# A helical minibinder against a DUF892 family protein

This site asks a binder to combine two kinds of chemistry: covering greasy helical surfaces while satisfying the charged side chains and exposed backbone groups around them. The target is a DUF892 family protein from Chitinophagaceae, possibly a single domain of it, and the binder has 66 residues in two helices. All structures and binding effects here are computed estimates, awaiting experimental confirmation.

Target sequence: MHSATIDTIKTELKQLPPKQVMELLLRLARFKKENKELLTYILFESANEHEYVEQVKKEISEEMEEIDGLPGYQYKKQFRKIQRKINKPIKYIGNKSATAELYLHMVRMISGKKKNNYLATFLNKSAEQYISKIEKLLPGIEDDLAADLRKQLKQIG

Starting binder: SRAEEARRLDEEIRGLLDELFDALDRYMRLIRSGEASDAEVREAVMRVRSILLQIFSAAKRLEAVQ

A model of the two together, with the target as the first chain:
Amino acid sequence: MHSATIDTIKTELKQLPPKQVMELLLRLARFKKENKELLTYILFESANEHEYVEQVKKEISEEMEEIDGLPGYQYKKQFRKIQRKINKPIKYIGNKSATAELYLHMVRMISGKKKNNYLATFLNKSAEQYISKIEKLLPGIEDDLAADLRKQLKQIG
Amino acid sequence: SRAEEARRLDEEIRGLLDELFDALDRYMRLIRSGEASDAEVREAVMRVRSILLQIFSAAKRLEAVQ
């Protein structure tokens, strides 16, 4: 069974009573967590992007602290979950400066960890990947902000 | 009359839905492309938010007159 085109769906939605369209929107939000999270960002967080980014950074810091002391395998598994969680805010915000700031936060969290040999290789590779991603974003970021990001990266090192 | 106001609000919401579809499409294209400036992305999401808030307000008013 195929799905209708976006234009066909638009046409049908315009025919529905507005109350039914609102109910359908809420059902879609409940159906998939990503829909609910995107709607939440647009409605409640987008007007205060900086505060939203700071909230995400705080949550990541707390989760990074919670995994301290886990055995190497479990630490690695939980760290990958944290990595996947940061990808959602990046997707919703959709701009380069916020993305770079969140990647920089990951680099800072990694650099502040005491590491054994097993974790050191894994975490250092992850930090290098985030640094590479930040560097790729810098050309599209305003010059003053890009210079500040470069300065902060040097301070970590 | 209440019936006339309800029809006016209904038409207002339908117009806002048309604007919403266009604004959402633009916002999603901008973040997917990766070529948009931060300012363009912020403007696009704020436009979507503004339209959603207007739809909510109009829907609440429509409920009140029915």

Each variant is built on, and compared with, the incumbent, meaning the best design so far. Mutated residues always belong to the binder.

## The first helix and the end of the second

Asp10Glu lengthens a first-helix side chain that rests against target Pro18. The ranking is essentially unchanged, and the starting design remains the incumbent. Glutamate makes no lasting contact, suggesting that the aspartate's contact contributes little.

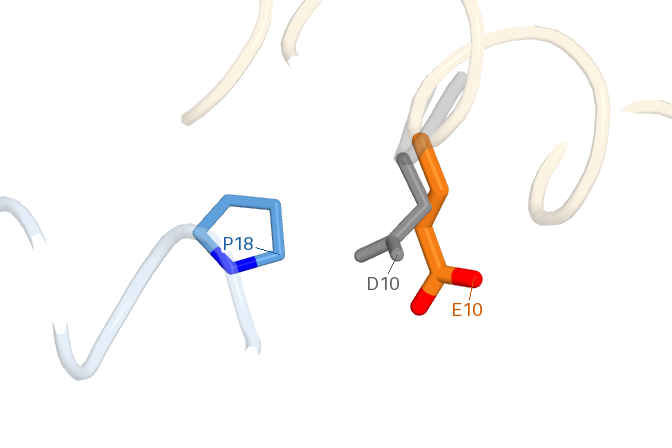
Asp10Glu beside target Pro18, with the old side chain gray, the new one orange and target residues blue. Each close-up shows one of several predicted models, with close polar atoms joined by dashes; the text goes by what most predictions agree on, which may be fewer bonds.

Tyr27Arg replaces a ring that lies against target Ile42 and hydrogen-bonds to the backbone of target Tyr92. The modelled interface improves, and this variant becomes the incumbent. Arginine keeps the hydrogen bond but gives up Ile42. Its flexible, charged donor may suit exposed backbone better, although the contacts alone do not explain the gain.

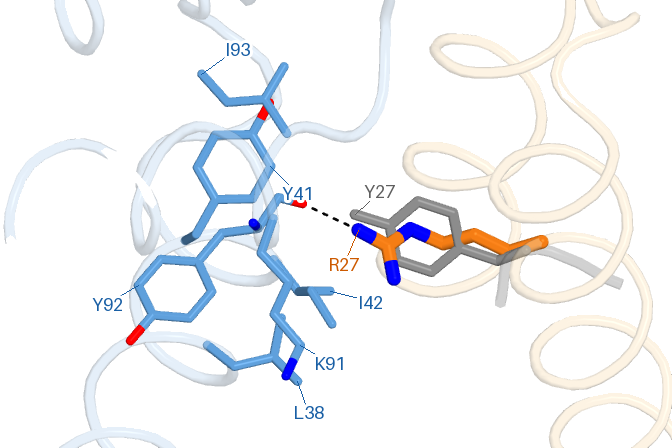
Tyr27Arg among target Ile42, Lys91, Tyr92 and Ile93.

Ile55Met and Glu63Asp alter the second helix, where Ile55 has no stable partner and Glu63 only grazes target Lys19. Predicted affinity is higher, and both are carried forward. Met55 reaches target Met22, Asp63 forms a salt bridge with Lys19, and binder Leu53 now meets target Leu43. Either added burial or charge pairing could be responsible.

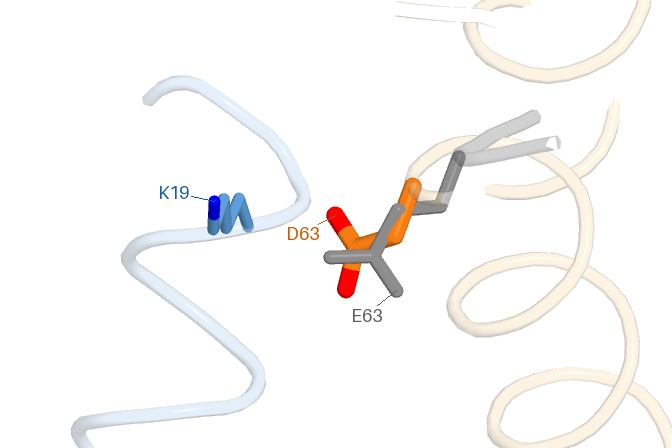
Glu63Asp beside target Lys19.

Asp25Tyr removes a salt bridge to target Lys10, while Arg27Ile removes the donor to the target's Tyr92 backbone. Computed binding goes down sharply. Neither replacement finds a steady partner. Binder Asp18 and Asp22 pair with Lys10 instead, but apparently cannot offset the losses, which include several nonpolar contacts elsewhere.

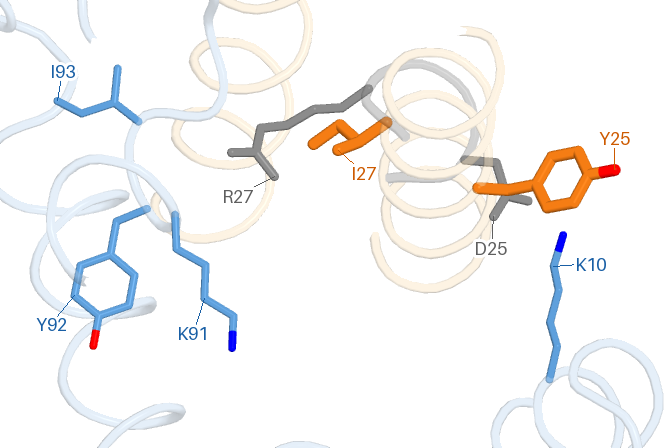
Arg27Ile and Asp25Tyr with target Lys10, Lys91, Tyr92 and Ile93.

## Contacts along both helices

Leu17Trp enlarges a residue touching target Lys14 and Val21. It comes with Arg42Tyr, at a second-helix position that forms a salt bridge with target Glu49 and a hydrogen bond with target Ser97. The variant ranks far lower. Tryptophan retains only Val21, and tyrosine merely brushes its neighbors. Losing the charge pair is a plausible cause, though the tryptophan may contribute.

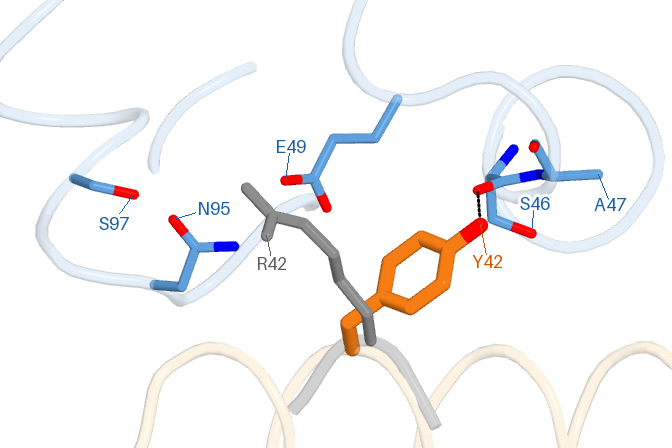
Arg42Tyr near target Ser46, Glu49 and Ser97.

Asp38Glu and Arg49Met change two hydrogen-bonding residues of the second helix. Asp38 bonds to the target's Lys96 and Ser97 backbone and to the Ser97 side chain. Arg49 lies across target Ile42 and Leu43, bonding to the latter's backbone. The modelled interface deteriorates severely, and the binder cannot be placed reliably. Methionine lacks arginine's donors and glutamate may overreach, but neither explanation can be checked structurally.

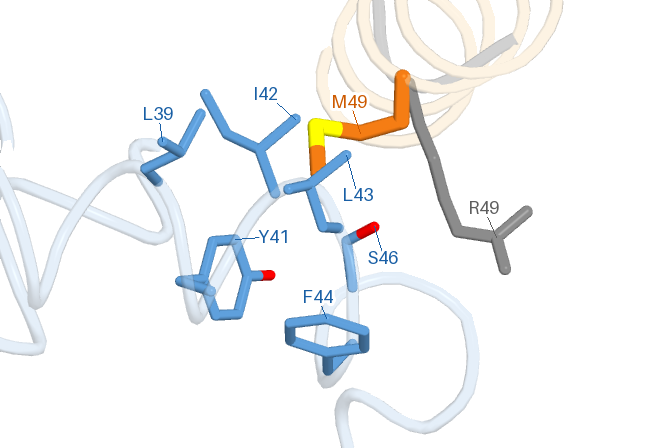
Arg49Met near target Ile42 and Leu43, with the variant overlaid on the earlier design's pose.

Phe21Thr, Arg27Ser and Ile31Met all fall on the first helix. Phe21 covers target Lys10, Leu13 and Lys14, Arg27 bonds to the target's Tyr92 backbone, and Ile31 sits against target Gly94. This variant is predicted to bind much more weakly. Threonine reaches only Lys10 and serine nothing consistently, while methionine preserves the Gly94 contact. The two shortened side chains are the likelier culprits.

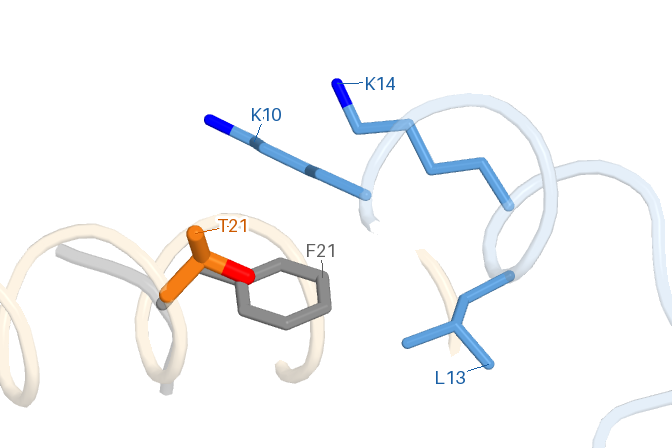
Phe21Thr facing target Lys10, Leu13 and Lys14.

Arg27Val and Asp38Tyr replace the hydrogen-bonding partners of target Tyr92 and of target Lys96 and Ser97, respectively. Predicted affinity is far lower, and no dependable binding arrangement emerges. Valine cannot donate a side-chain hydrogen bond and tyrosine is much bulkier than aspartate, so both attachments may fail together.

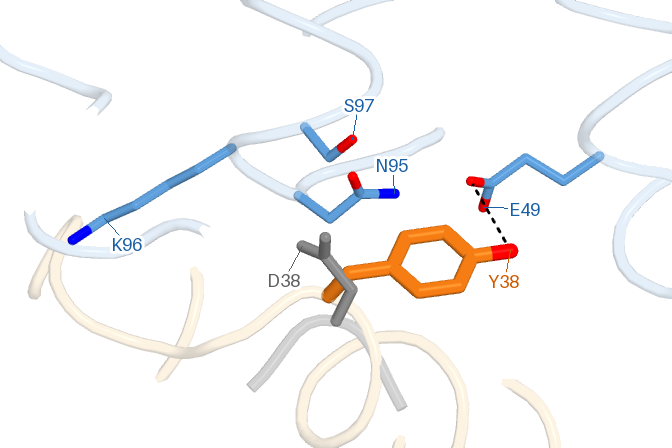
Asp38Tyr with target Glu49, Asn95, Lys96 and Ser97.

The next variant combines Leu17Phe, Arg49Ile and Ala59Arg. Leu17 touches target Lys14 and Val21, Arg49 engages target Ile42 and Leu43, and Ala59 skims target Met22. Computed binding drops steeply, and the binder's placement is too uncertain to assign contacts. Isoleucine, like methionine earlier, cannot supply Arg49's backbone hydrogen bond, but crowding by the other replacements is also possible.

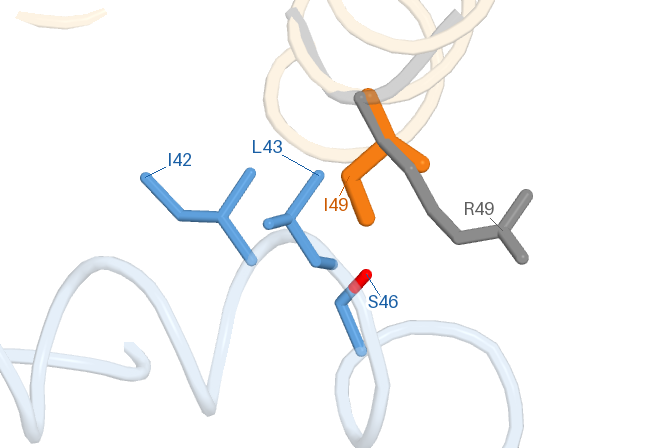
Arg49Ile near target Ile42, Leu43 and Ser46, superimposed on the earlier design's pose.

## The hydrophobic patch and the Ser97 region

Arg14Leu removes a side chain that bonds to the backbone of target Lys14 and Leu16 and touches target Pro18. Leu52Trp enlarges one resting on target Leu43. The pair ranks lower. Tryptophan spreads across target Leu25, Leu39 and Leu43, but binder Phe56 loses Leu25, and the new leucine touches Lys14 without hydrogen bonding. The extra coverage seems insufficient to repay these losses.

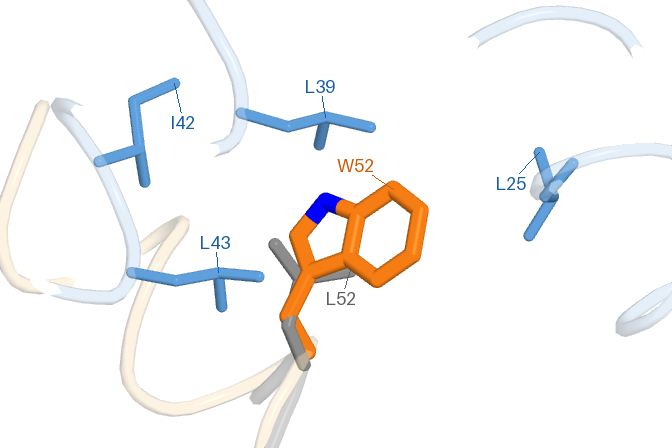
Leu52Trp against target Leu25, Leu39, Ile42 and Leu43.

Glu35Gln changes a loop residue in marginal contact with target Lys96. Alongside it, Asp38Glu and Arg42His change both partners of target Ser97, the second of which also pairs with target Glu49. The modelled interface deteriorates greatly. Gln35 has no steady contact and His42 only faint ones. Glu38 keeps a bond to Ser97 but loses the backbone bonds and approaches Glu49, probably introducing repulsion just as the compensating arginine disappears.

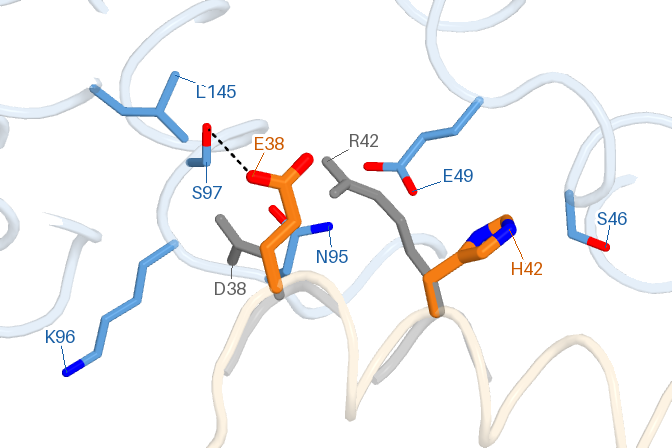
Asp38Glu and Arg42His near target Glu49, Asn95, Lys96 and Ser97.

Asp38Tyr now appears alone, replacing the carboxylate that bonds to target Lys96 and Ser97. Computed binding goes down by a wide margin. The ring lies against target Glu49 and Asn95 but makes none of aspartate's hydrogen bonds, and binder Arg42 also lets go of Ser97. This position appears to need a compact acceptor that fits the backbone geometry.

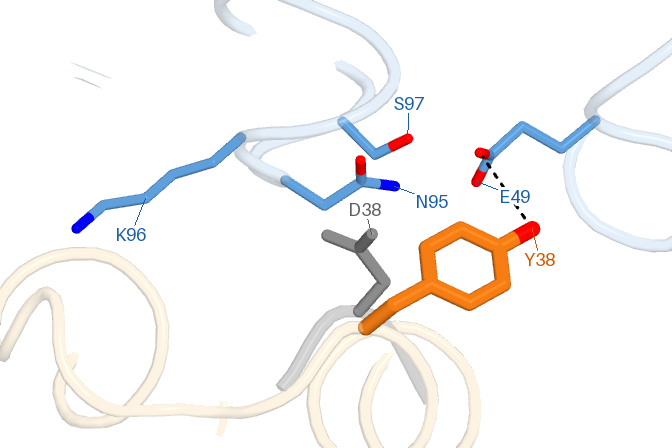
Asp38Tyr beside target Glu49, Asn95, Lys96 and Ser97.

## The Leu16 and Gly94 loops

Glu12Arg, Arg14His and Leu17Ser arrive together. Glu12 has no regular partner, Arg14 bonds to the target's Lys14 and Leu16 backbone, and Leu17 touches target Lys14 and Val21. The variant is predicted to bind more tightly and becomes the incumbent. His14 bonds to the backbone of target Leu13 and Leu16 while lying against Lys14 and Pro18. Arg12 remains unengaged and Ser17 makes only slight contact. Elsewhere, binder Phe21 trades Lys14 for target Ile6 and Ile9, and binder Asp22 pairs with target Lys10. The smaller residues at 14 and 17 may let the helix settle differently.

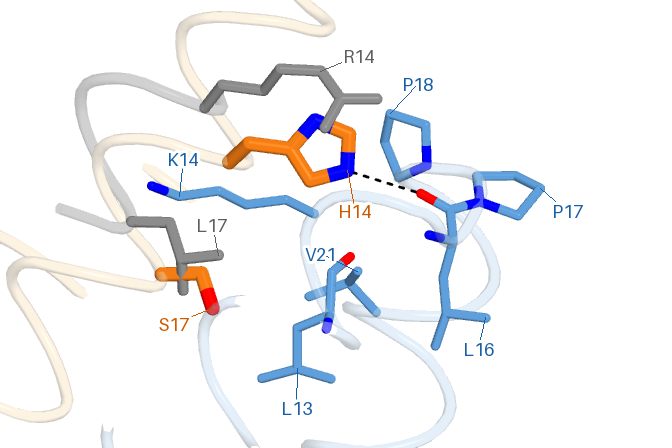
Arg14His and Leu17Ser with target Leu13, Lys14, Leu16, Pro18 and Val21.

His14Ala, Asp38Glu and Leu53Asp affect three separate contacts: the target's Leu13 and Leu16 backbone, its Lys96 and Ser97 segment, and its Leu43 side chain. The result ranks much lower, with no trustworthy model of the complex. Lost hydrogen bonds and a charge facing leucine could each contribute. Glu38 has now featured in three poor variants, though never alone.

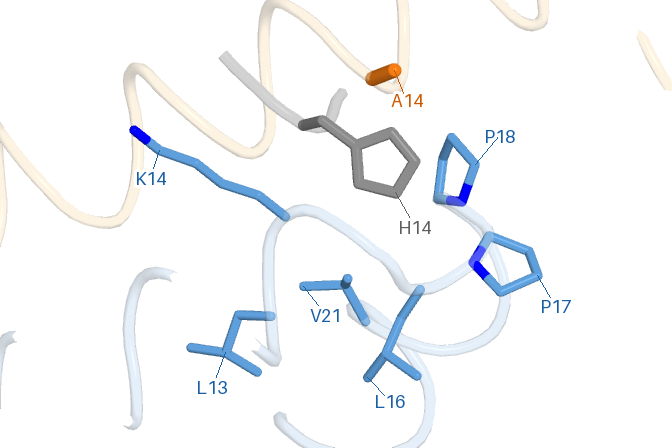
His14Ala near target Leu13, Lys14, Leu16 and Pro18.

Val41Gln puts an amide where a small nonpolar side chain sits against target Gly94 and Asn95. Predicted affinity is substantially lower. Glutamine keeps Asn95 and adds a hydrogen bond to the Gly94 backbone, but binder His14 and Arg27 lose backbone bonds to target Leu13 and Lys91, respectively. The longer residue may shift the binder and be costly to strip of water.

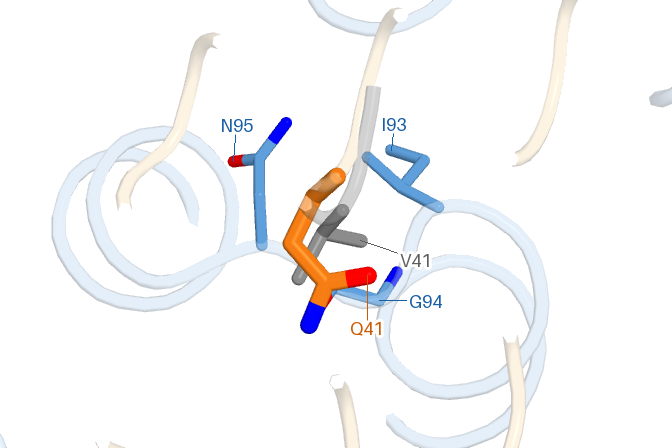
Val41Gln beside target Ile93, Gly94 and Asn95.

His14Arg restores the original residue in place of the ring bonded to target Leu13 and Leu16. Computed binding falls heavily. Arginine resumes its backbone bonds to target Lys14 and Leu16, while binder Ala59 and Leu62 lose target Met22 and Pro18, respectively. This isolates histidine's advantage in the present background, which probably reflects fit, since both residues can hydrogen-bond.

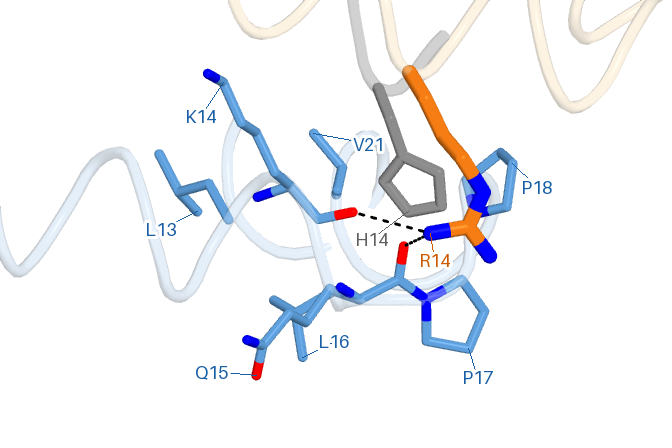
His14Arg with target Leu13, Lys14, Leu16 and Pro18.

## The assembled interface

The best design carries Glu12Arg, Arg14His, Leu17Ser, Tyr27Arg, Ile55Met and Glu63Asp. It ranks far above the start, and its interface is confidently predicted.

Final binder: SRAEEARRLDERIHGLSDELFDALDRRMRLIRSGEASDAEVREAVMRVRSILLQMFSAAKRLDAVQ

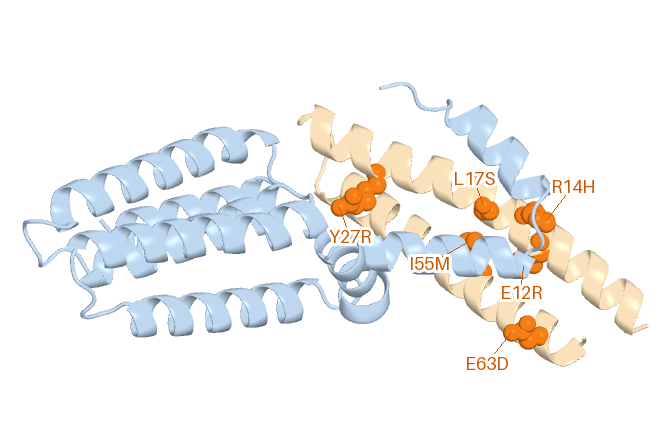
The final complex, with the target pale blue, the binder pale orange and side chains that differ from the start as orange spheres.

The predictions favor a nonpolar center held by well-fitted hydrogen bonds to the target backbone. Single mutations give the clearest evidence: histidine at binder position 14 for target Leu13 and Leu16, arginine at 27 for target Lys91 and Tyr92, aspartate at 38 for target Lys96 and Ser97, and compact valine at 41 against target Gly94 and Asn95.

Combined mutations give weaker support for keeping binder Arg42 opposite target Glu49, Arg49 on target Leu43, and aromatic Phe21 over the target's first helix. In the final model, binder Leu52, Leu53, Met55 and Phe56 cover target Met22, Leu25 and Leu43, while binder Asp18 and Asp22 meet target lysines.

The predictions disfavor short or aliphatic residues at 27, larger residues at 38 or 41, and removing the arginines at 42 and 49. An added ring or hydrogen bond is not expected to help if it displaces contacts already in place.